# Minibinder substitutions at the surface of a Streptomyces HNH protein

A methionine on a surface helix, with tryptophans and charged residues nearby, marks the site on the target, an HNH endonuclease signature motif containing protein from unclassified Streptomyces.

Target sequence: MTKGLPMWDDYDRRALERLMAKCVEDEAGCWVWKGSAPGGQNRRTGGAKRYGDISYRGRQVVVHRLAYTLMVDDIPEGLQLDHLCQNTLCVNPGHLEPVTASENIRRAVAARNGGAHG

Starting minibinder, 90 residues: MKEMEELFEEFERMERELDELNRKGIFFTDEEERKFRNKLNERGWKIVEFSRKYTSKEALKLIDKLMDDYFILNRKFREYRRRKRRRRKQ

The predicted pose of the binder on its target:
Amino acid sequence: MTKGLPMWDDYDRRALERLMAKCVEDEAGCWVWKGSAPGGQNRRTGGAKRYGDISYRGRQVVVHRLAYTLMVDDIPEGLQLDHLCQNTLCVNPGHLEPVTASENIRRAVAARNGGAHG
Amino acid sequence: MKEMEELFEEFERMERELDELNRKGIFFTDEEERKFRNKLNERGWKIVEFSRKYTSKEALKLIDKLMDDYFILNRKFREYRRRKRRRRKQ
């Protein structure tokens, strides 16, 4: 009996399918999540970034982090994913860059200083 | 139909590329590795687009097989990267 073929995780395959099926591509090439997107804890006021979440192996997880892990690779310990497209509901791995928290803050400050709206 | 056959052929070439690197004990350059990963990501999205475009039973079977190939390629690429890290550490 042959057992040389790799067994891949059927759960992760289905999770990827469910995740991608709930996205819609927009004109900027973003894969915009259309599923659940709570604003974190209910008690926080507006202004907090909104991320999508999805059920994965009995837990709620941040959807763009799951998408990156399923499609690209593990996220290095201590790094965050920066949305280069500035759409926090985007799950396109080509729009996500692993960065340190300090670098992410530096980018956010630079964008605010250069993007004053009247 | 024709688009799906082309994607199967691309996945087969990508798989042979990884298998050859393993057999010869060589590795991608950083740029080649990035291009390979980007190509794989873009091809995965194409499968989703096919599932929205085609609805026949025959097409759905091909799409399911494309998803299998895509996921296997991702696992092989992860294993490639793990081998690369281990060789550098001795």

All structures here are predictions, and the binding outcomes are computed from them rather than measured.

At the start, binder helix 2 rests W45 and V48 against target M20, while helix 3 sets F71 against target W8 and pairs D64 and D68 with target R13. Each round alters the running best, and only improvements are carried forward. Residues belong to the binder unless labelled as the target's.

## 1. E49D and M67I

One would expect the E49D/M67I variant to bind far more weakly than the start. Originally, E49 on helix 2 lies near the like-charged target E25, and M67 on helix 3 rests against target E17. The variant cannot be placed reliably, so contacts cannot show which substitution is responsible.

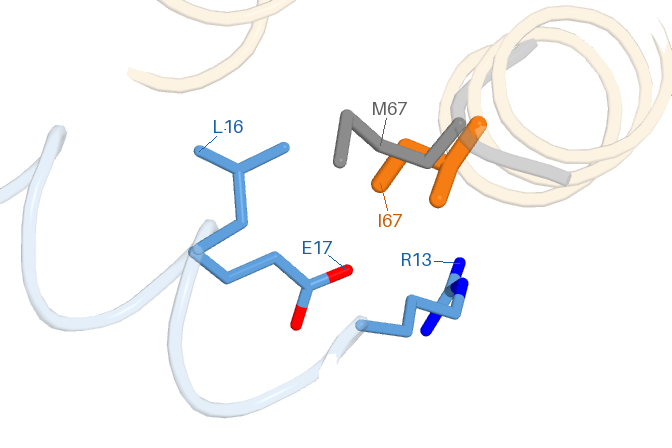
M67I laid onto the earlier pose, with the old side chain gray, the new one orange, and target R13, L16 and E17 blue. Only one of the repeated predictions is pictured each time, with dashes for its possible hydrogen bonds; a bond that most other predictions lack is treated as absent in the text.

## 2. E49K

As a variant of the running best, E49K is predicted to bind about equally well. Lysine replaces the like-charge pairing with a salt bridge to target E25, suggesting that this charge pair matters little.

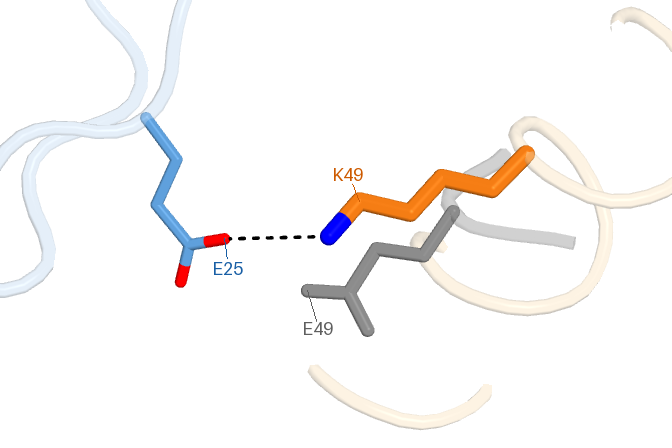
E49K with target E25.

## 3. E42N and W45F

The short version for E42N with W45F: likely far better binding. On helix 2, F45 keeps tryptophan's contacts with target M20, C23 and W31 and adds target E25. N42 grazes target W31 and N92, where E42 has no stable contact, and N41 now meets target M71. The smaller ring may seat the helix better, but neither substitution is tested alone. Both are carried forward.

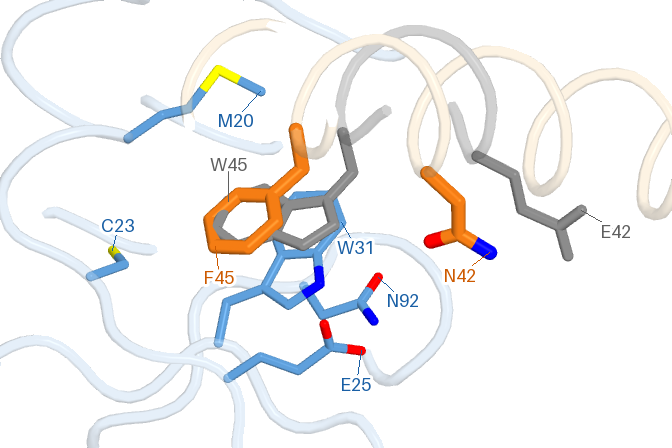
W45F and E42N with target M20, C23, E25, W31 and N92.

## 4. R52Q and R75K

Adding R52Q and R75K should make binding far weaker. R52 on helix 2 hydrogen-bonds to the backbone of target M20, A21 and C23, whereas glutamine only brushes target A21. On helix 3, K75 loses arginine's contact with target W8. Losing the long hydrogen-bond donor at 52 is a plausible cause, though not an isolated one.

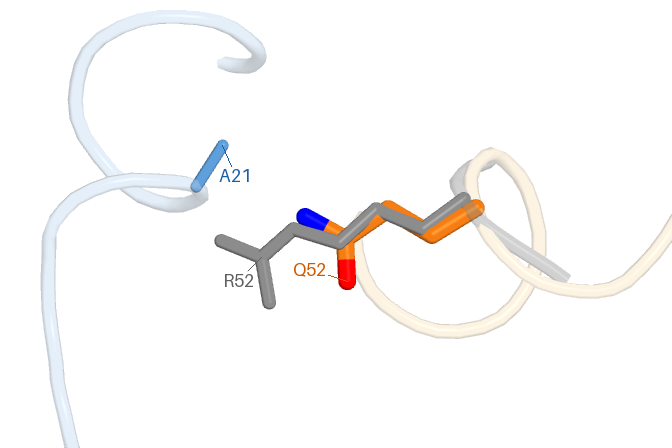
R52Q with target A21, the old binder laid onto the new pose.

## 5. V48I and D68Y

The sequence containing V48I and D68Y is predicted to bind far more loosely. I48 keeps target M20 but loses target A21, and Y68 trades the salt bridge with target R13 for contact with target L5 and W8. F45 and R52 both lose target M20, so one or both new side chains may disturb the fit.

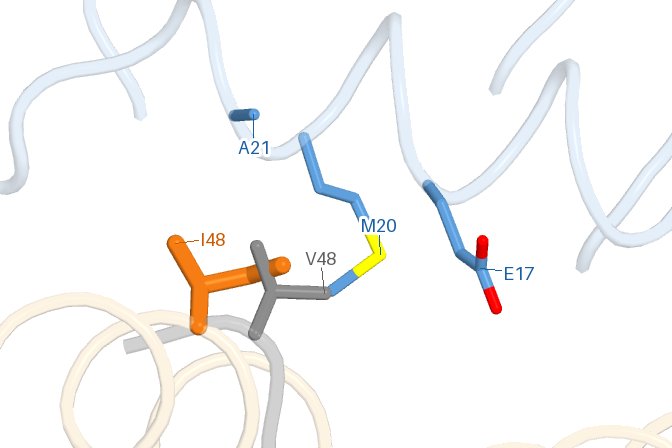
V48I with target E17, M20 and A21.

## 6. I72V

One would expect the I72V variant to bind about as tightly as the running best. Either side chain on helix 3 only skims target W8, so the missing methyl group probably contributes little.

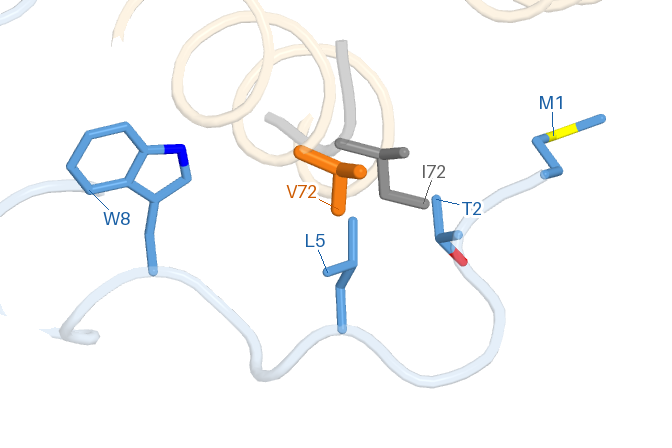
I72V with target L5 and W8.

## 7. R81S

As a variant of the running best, R81S is a stronger predicted binder and is carried forward. Late in helix 3, arginine bonds to the backbone of target V72 and forms a salt bridge with target D73, while serine makes no lasting contact. These contacts do not explain the gain.

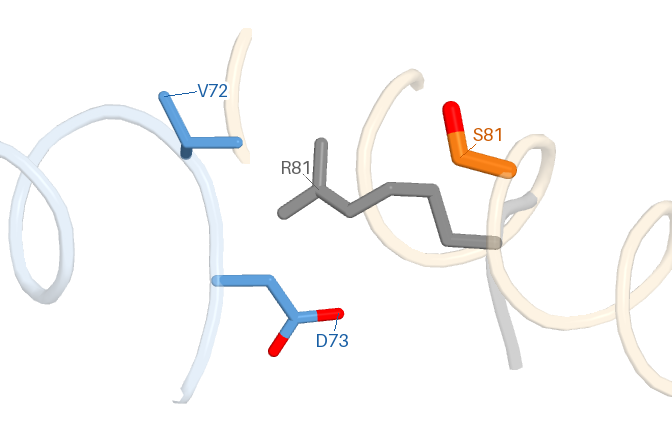
R81S with target V72 and D73.

## 8. E49I and M67V

The short version for E49I with M67V: likely far worse binding. I49 removes the charge near target E25 but finds no partner, and V67 keeps target R13 while losing target E17. N41, R52 and D64 also lose hydrogen bonds. Short, branched valine may lack methionine's reach, although E49I could share the blame.

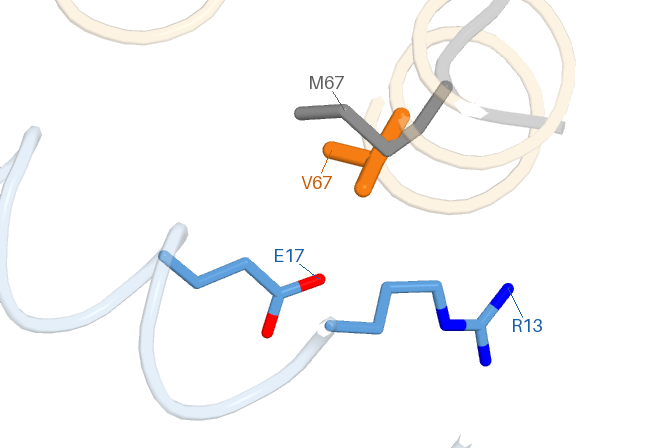
M67V with target R13 and E17.

## 9. E49Q and F71L

Adding E49Q and F71L should make binding tighter, and both are kept. Q49 exchanges the like-charge pairing with target E25 for a hydrogen bond to the backbone of target M20, as R52 gives up its own. On helix 3, L71 loses phenylalanine's contacts with target M7 and L16, retains target W8 and R13, and gains a backbone hydrogen bond to that tryptophan. Either new bond could contribute.

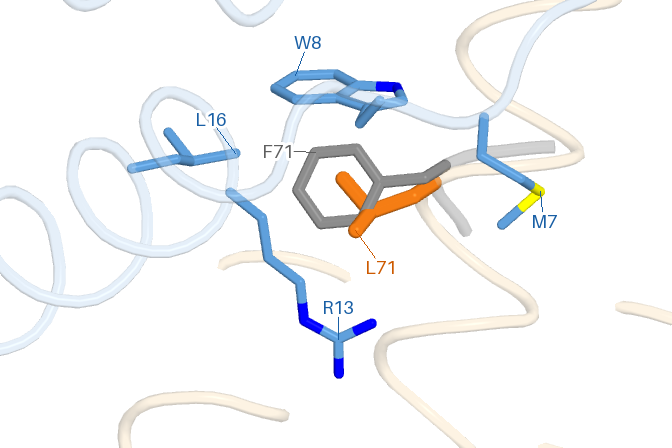
F71L with target M7, W8, R13 and L16.

## 10. M67N and R75S

The sequence containing M67N and R75S is computed to bind far more loosely. M67 lies across target R13, L16 and E17, whereas asparagine only hydrogen-bonds to the last. R75 rests on target L5 and M7, whereas serine just reaches target W8. A polar contact apparently cannot offset the combined loss of packing.

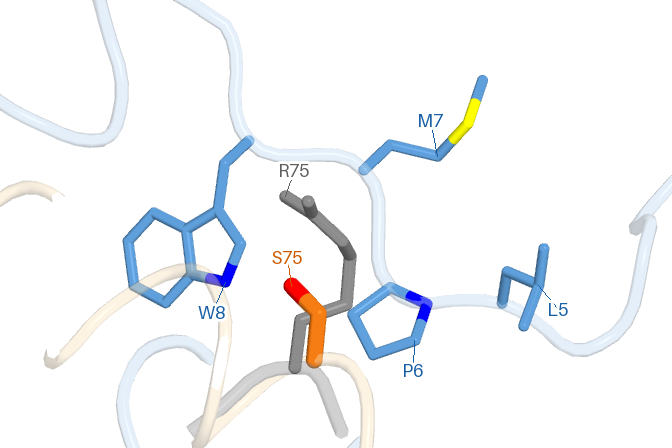
R75S with target L5, P6, M7 and W8.

## 11. D68L and R78K

One would expect the D68L/R78K variant to bind about as tightly as the running best. Leucine lies against target R13 in place of a salt bridge. K78, also on helix 3, stays beside target D73 but loses arginine's bonds to the backbone of target L70 and V72. These polar contacts seem replaceable.

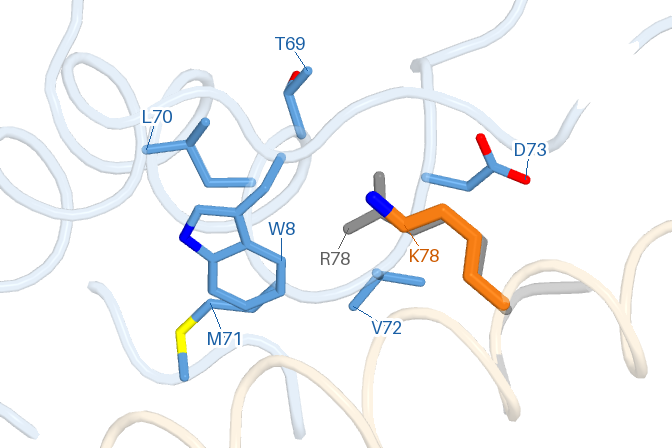
R78K with target W8 and T69 through D73.

## 12. N38D

As a variant of the running best, N38D is predicted to be about equally effective. Both side chains on helix 2 scarcely reach target G94, so the added charge is probably too peripheral to matter.

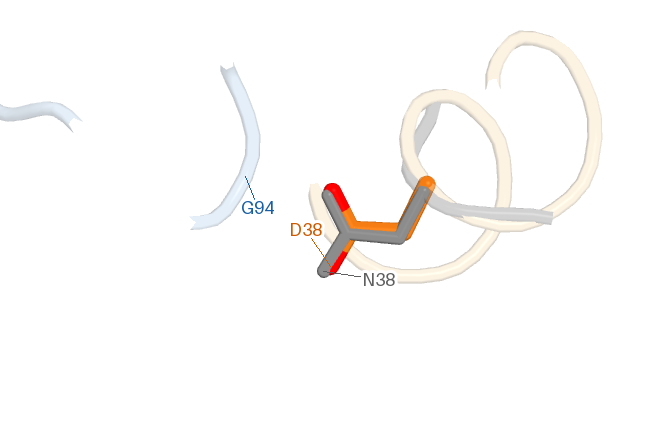
N38D with target G94.

## 13. R86A

The short version for R86A: likely no change in binding. Near the end of helix 3, neither arginine nor alanine engages the target consistently.

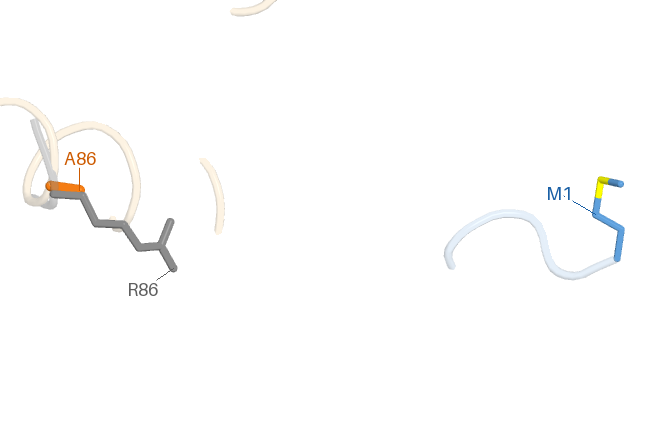
R86A with target M1.

## 14. G44Y

Adding G44Y should make binding weaker. Glycine on helix 2 hardly meets target M20, whereas tyrosine presses against target L16, M20 and M71. The binder shifts, and although R37 and R52 gain hydrogen bonds, N41 loses its bond to target M71 and V48 leaves target E17 and A21. The ring seems to displace more than it contributes.

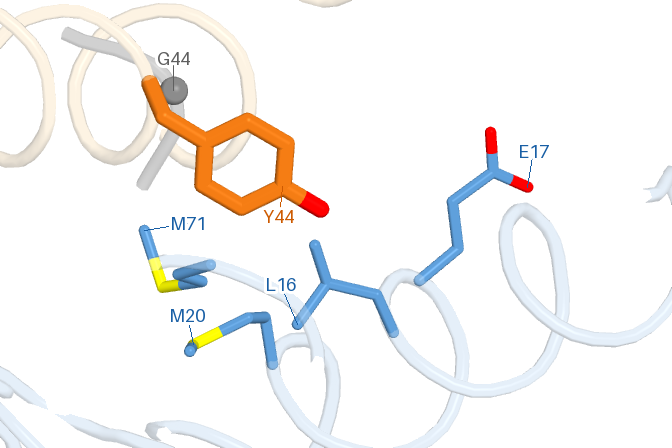
G44Y with target L16, E17, M20 and M71.

## 15. Y70W and R85H

The sequence containing Y70W and R85H is predicted to bind with little change in tightness. On helix 3, tyrosine's light contacts give way to tryptophan packing against target W8, L16 and M71. H85 drops arginine's salt bridge with target D73, and binder N41 and L71 lose hydrogen bonds. Gains and losses may cancel.

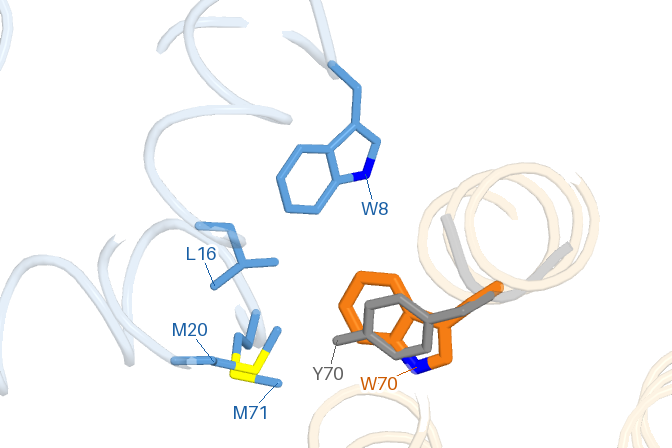
Y70W with target W8, L16, M20 and M71.

## 16. Y70D and R86M

One would expect the Y70D/R86M variant to bind far more weakly. Y70 sits lightly against target L16, M20 and M71, R86 has no regular partner, and the variant has no reliable placement. Since position 86 tolerates alanine, the likelier cause is a carboxylate facing this hydrophobic patch.

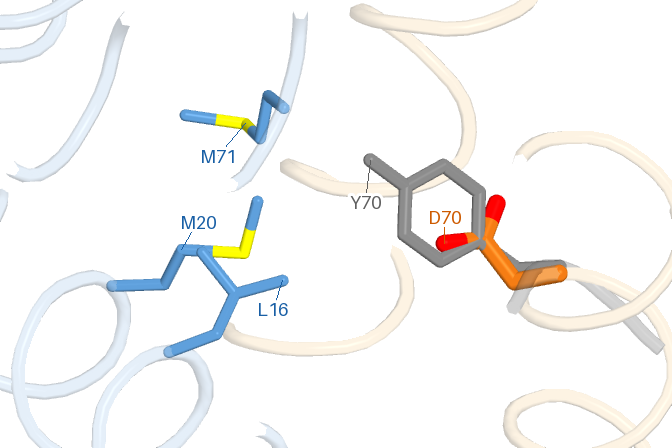
Y70D laid onto the earlier pose, with target L16, M20 and M71.

## 17. V48M and R75F

As a variant of the running best, V48M/R75F is predicted to bind about equally well. M48 keeps target E17 and M20 and swaps target A21 for L16, while position 75 moves from target L5 and M7 to P6. One set of packing contacts appears to replace another.

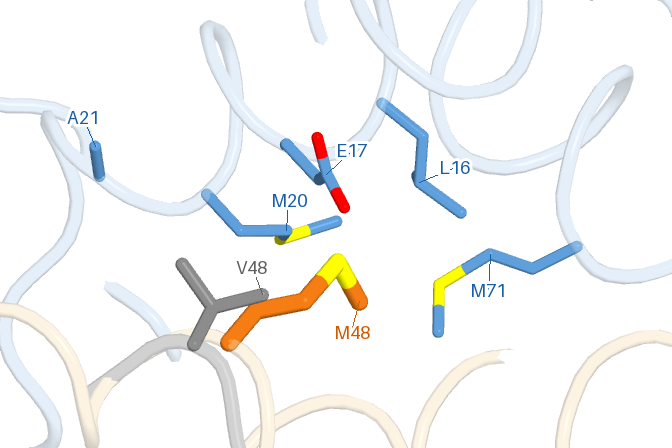
V48M with target L16, E17, M20, A21 and M71.

## 18. D68S and R75H

The short version for D68S with R75H: likely no change in binding. Serine only grazes target R13, again suggesting that aspartate's salt bridge is dispensable. Histidine keeps arginine's contact with target M7 but not L5.

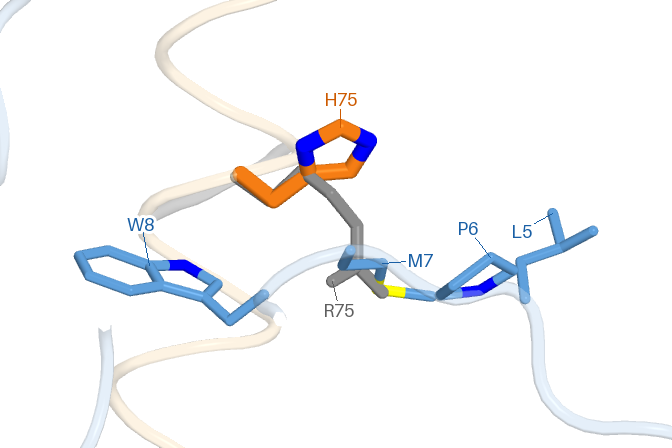
R75H with target L5, P6, M7 and W8.

## 19. R83A and R86K

Adding R83A and R86K should leave binding about the same. Both positions lie late in helix 3, without persistent target contact before or after.

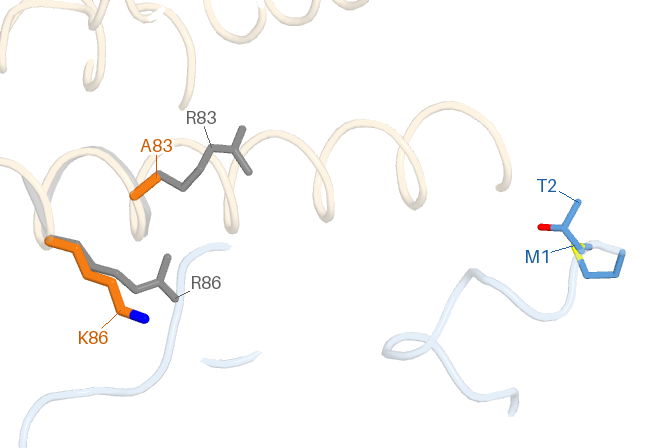
R83A and R86K with target M1 and T2.

## What the predictions favor

The overall best design comes from round 9. It carries E42N, W45F, E49Q, F71L and R81S, has a confidently modelled interface, and is predicted to bind far better than the start.

Final sequence: MKEMEELFEEFERMERELDELNRKGIFFTDEEERKFRNKLNNRGFKIVQFSRKYTSKEALKLIDKLMDDYLILNRKFREYSRRKRRRRKQ

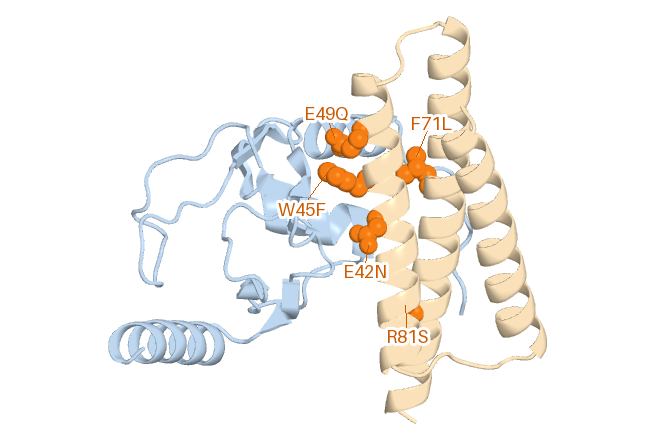
The final complex, with the target pale blue, the binder pale orange, and side chains that differ from the start as orange spheres.

On helix 2, the predictions favor a close fit around target M20: phenylalanine at 45, valine or methionine at 48, and glycine rather than tyrosine at 44. The hydrogen-bond donors N41, Q49 and R52 surround this patch and engage the target backbone.

On helix 3, they favor methionine at 67 across target R13, L16 and E17, an aromatic residue at 70, and leucine at 71 beside target W8. Many of these preferences are inferred from paired substitutions. D64 forms a salt bridge with target R13 but is untested, while charge pairs at 49, 68 and 81 appear unnecessary. Positions 38, 72, 83 and 86 look permissive.

The predictions argue against shortening R52, placing short or branched residues at 67, combining isoleucine at 48 with tyrosine at 68, and pointing an acidic residue at 70 toward the target's hydrophobic patch.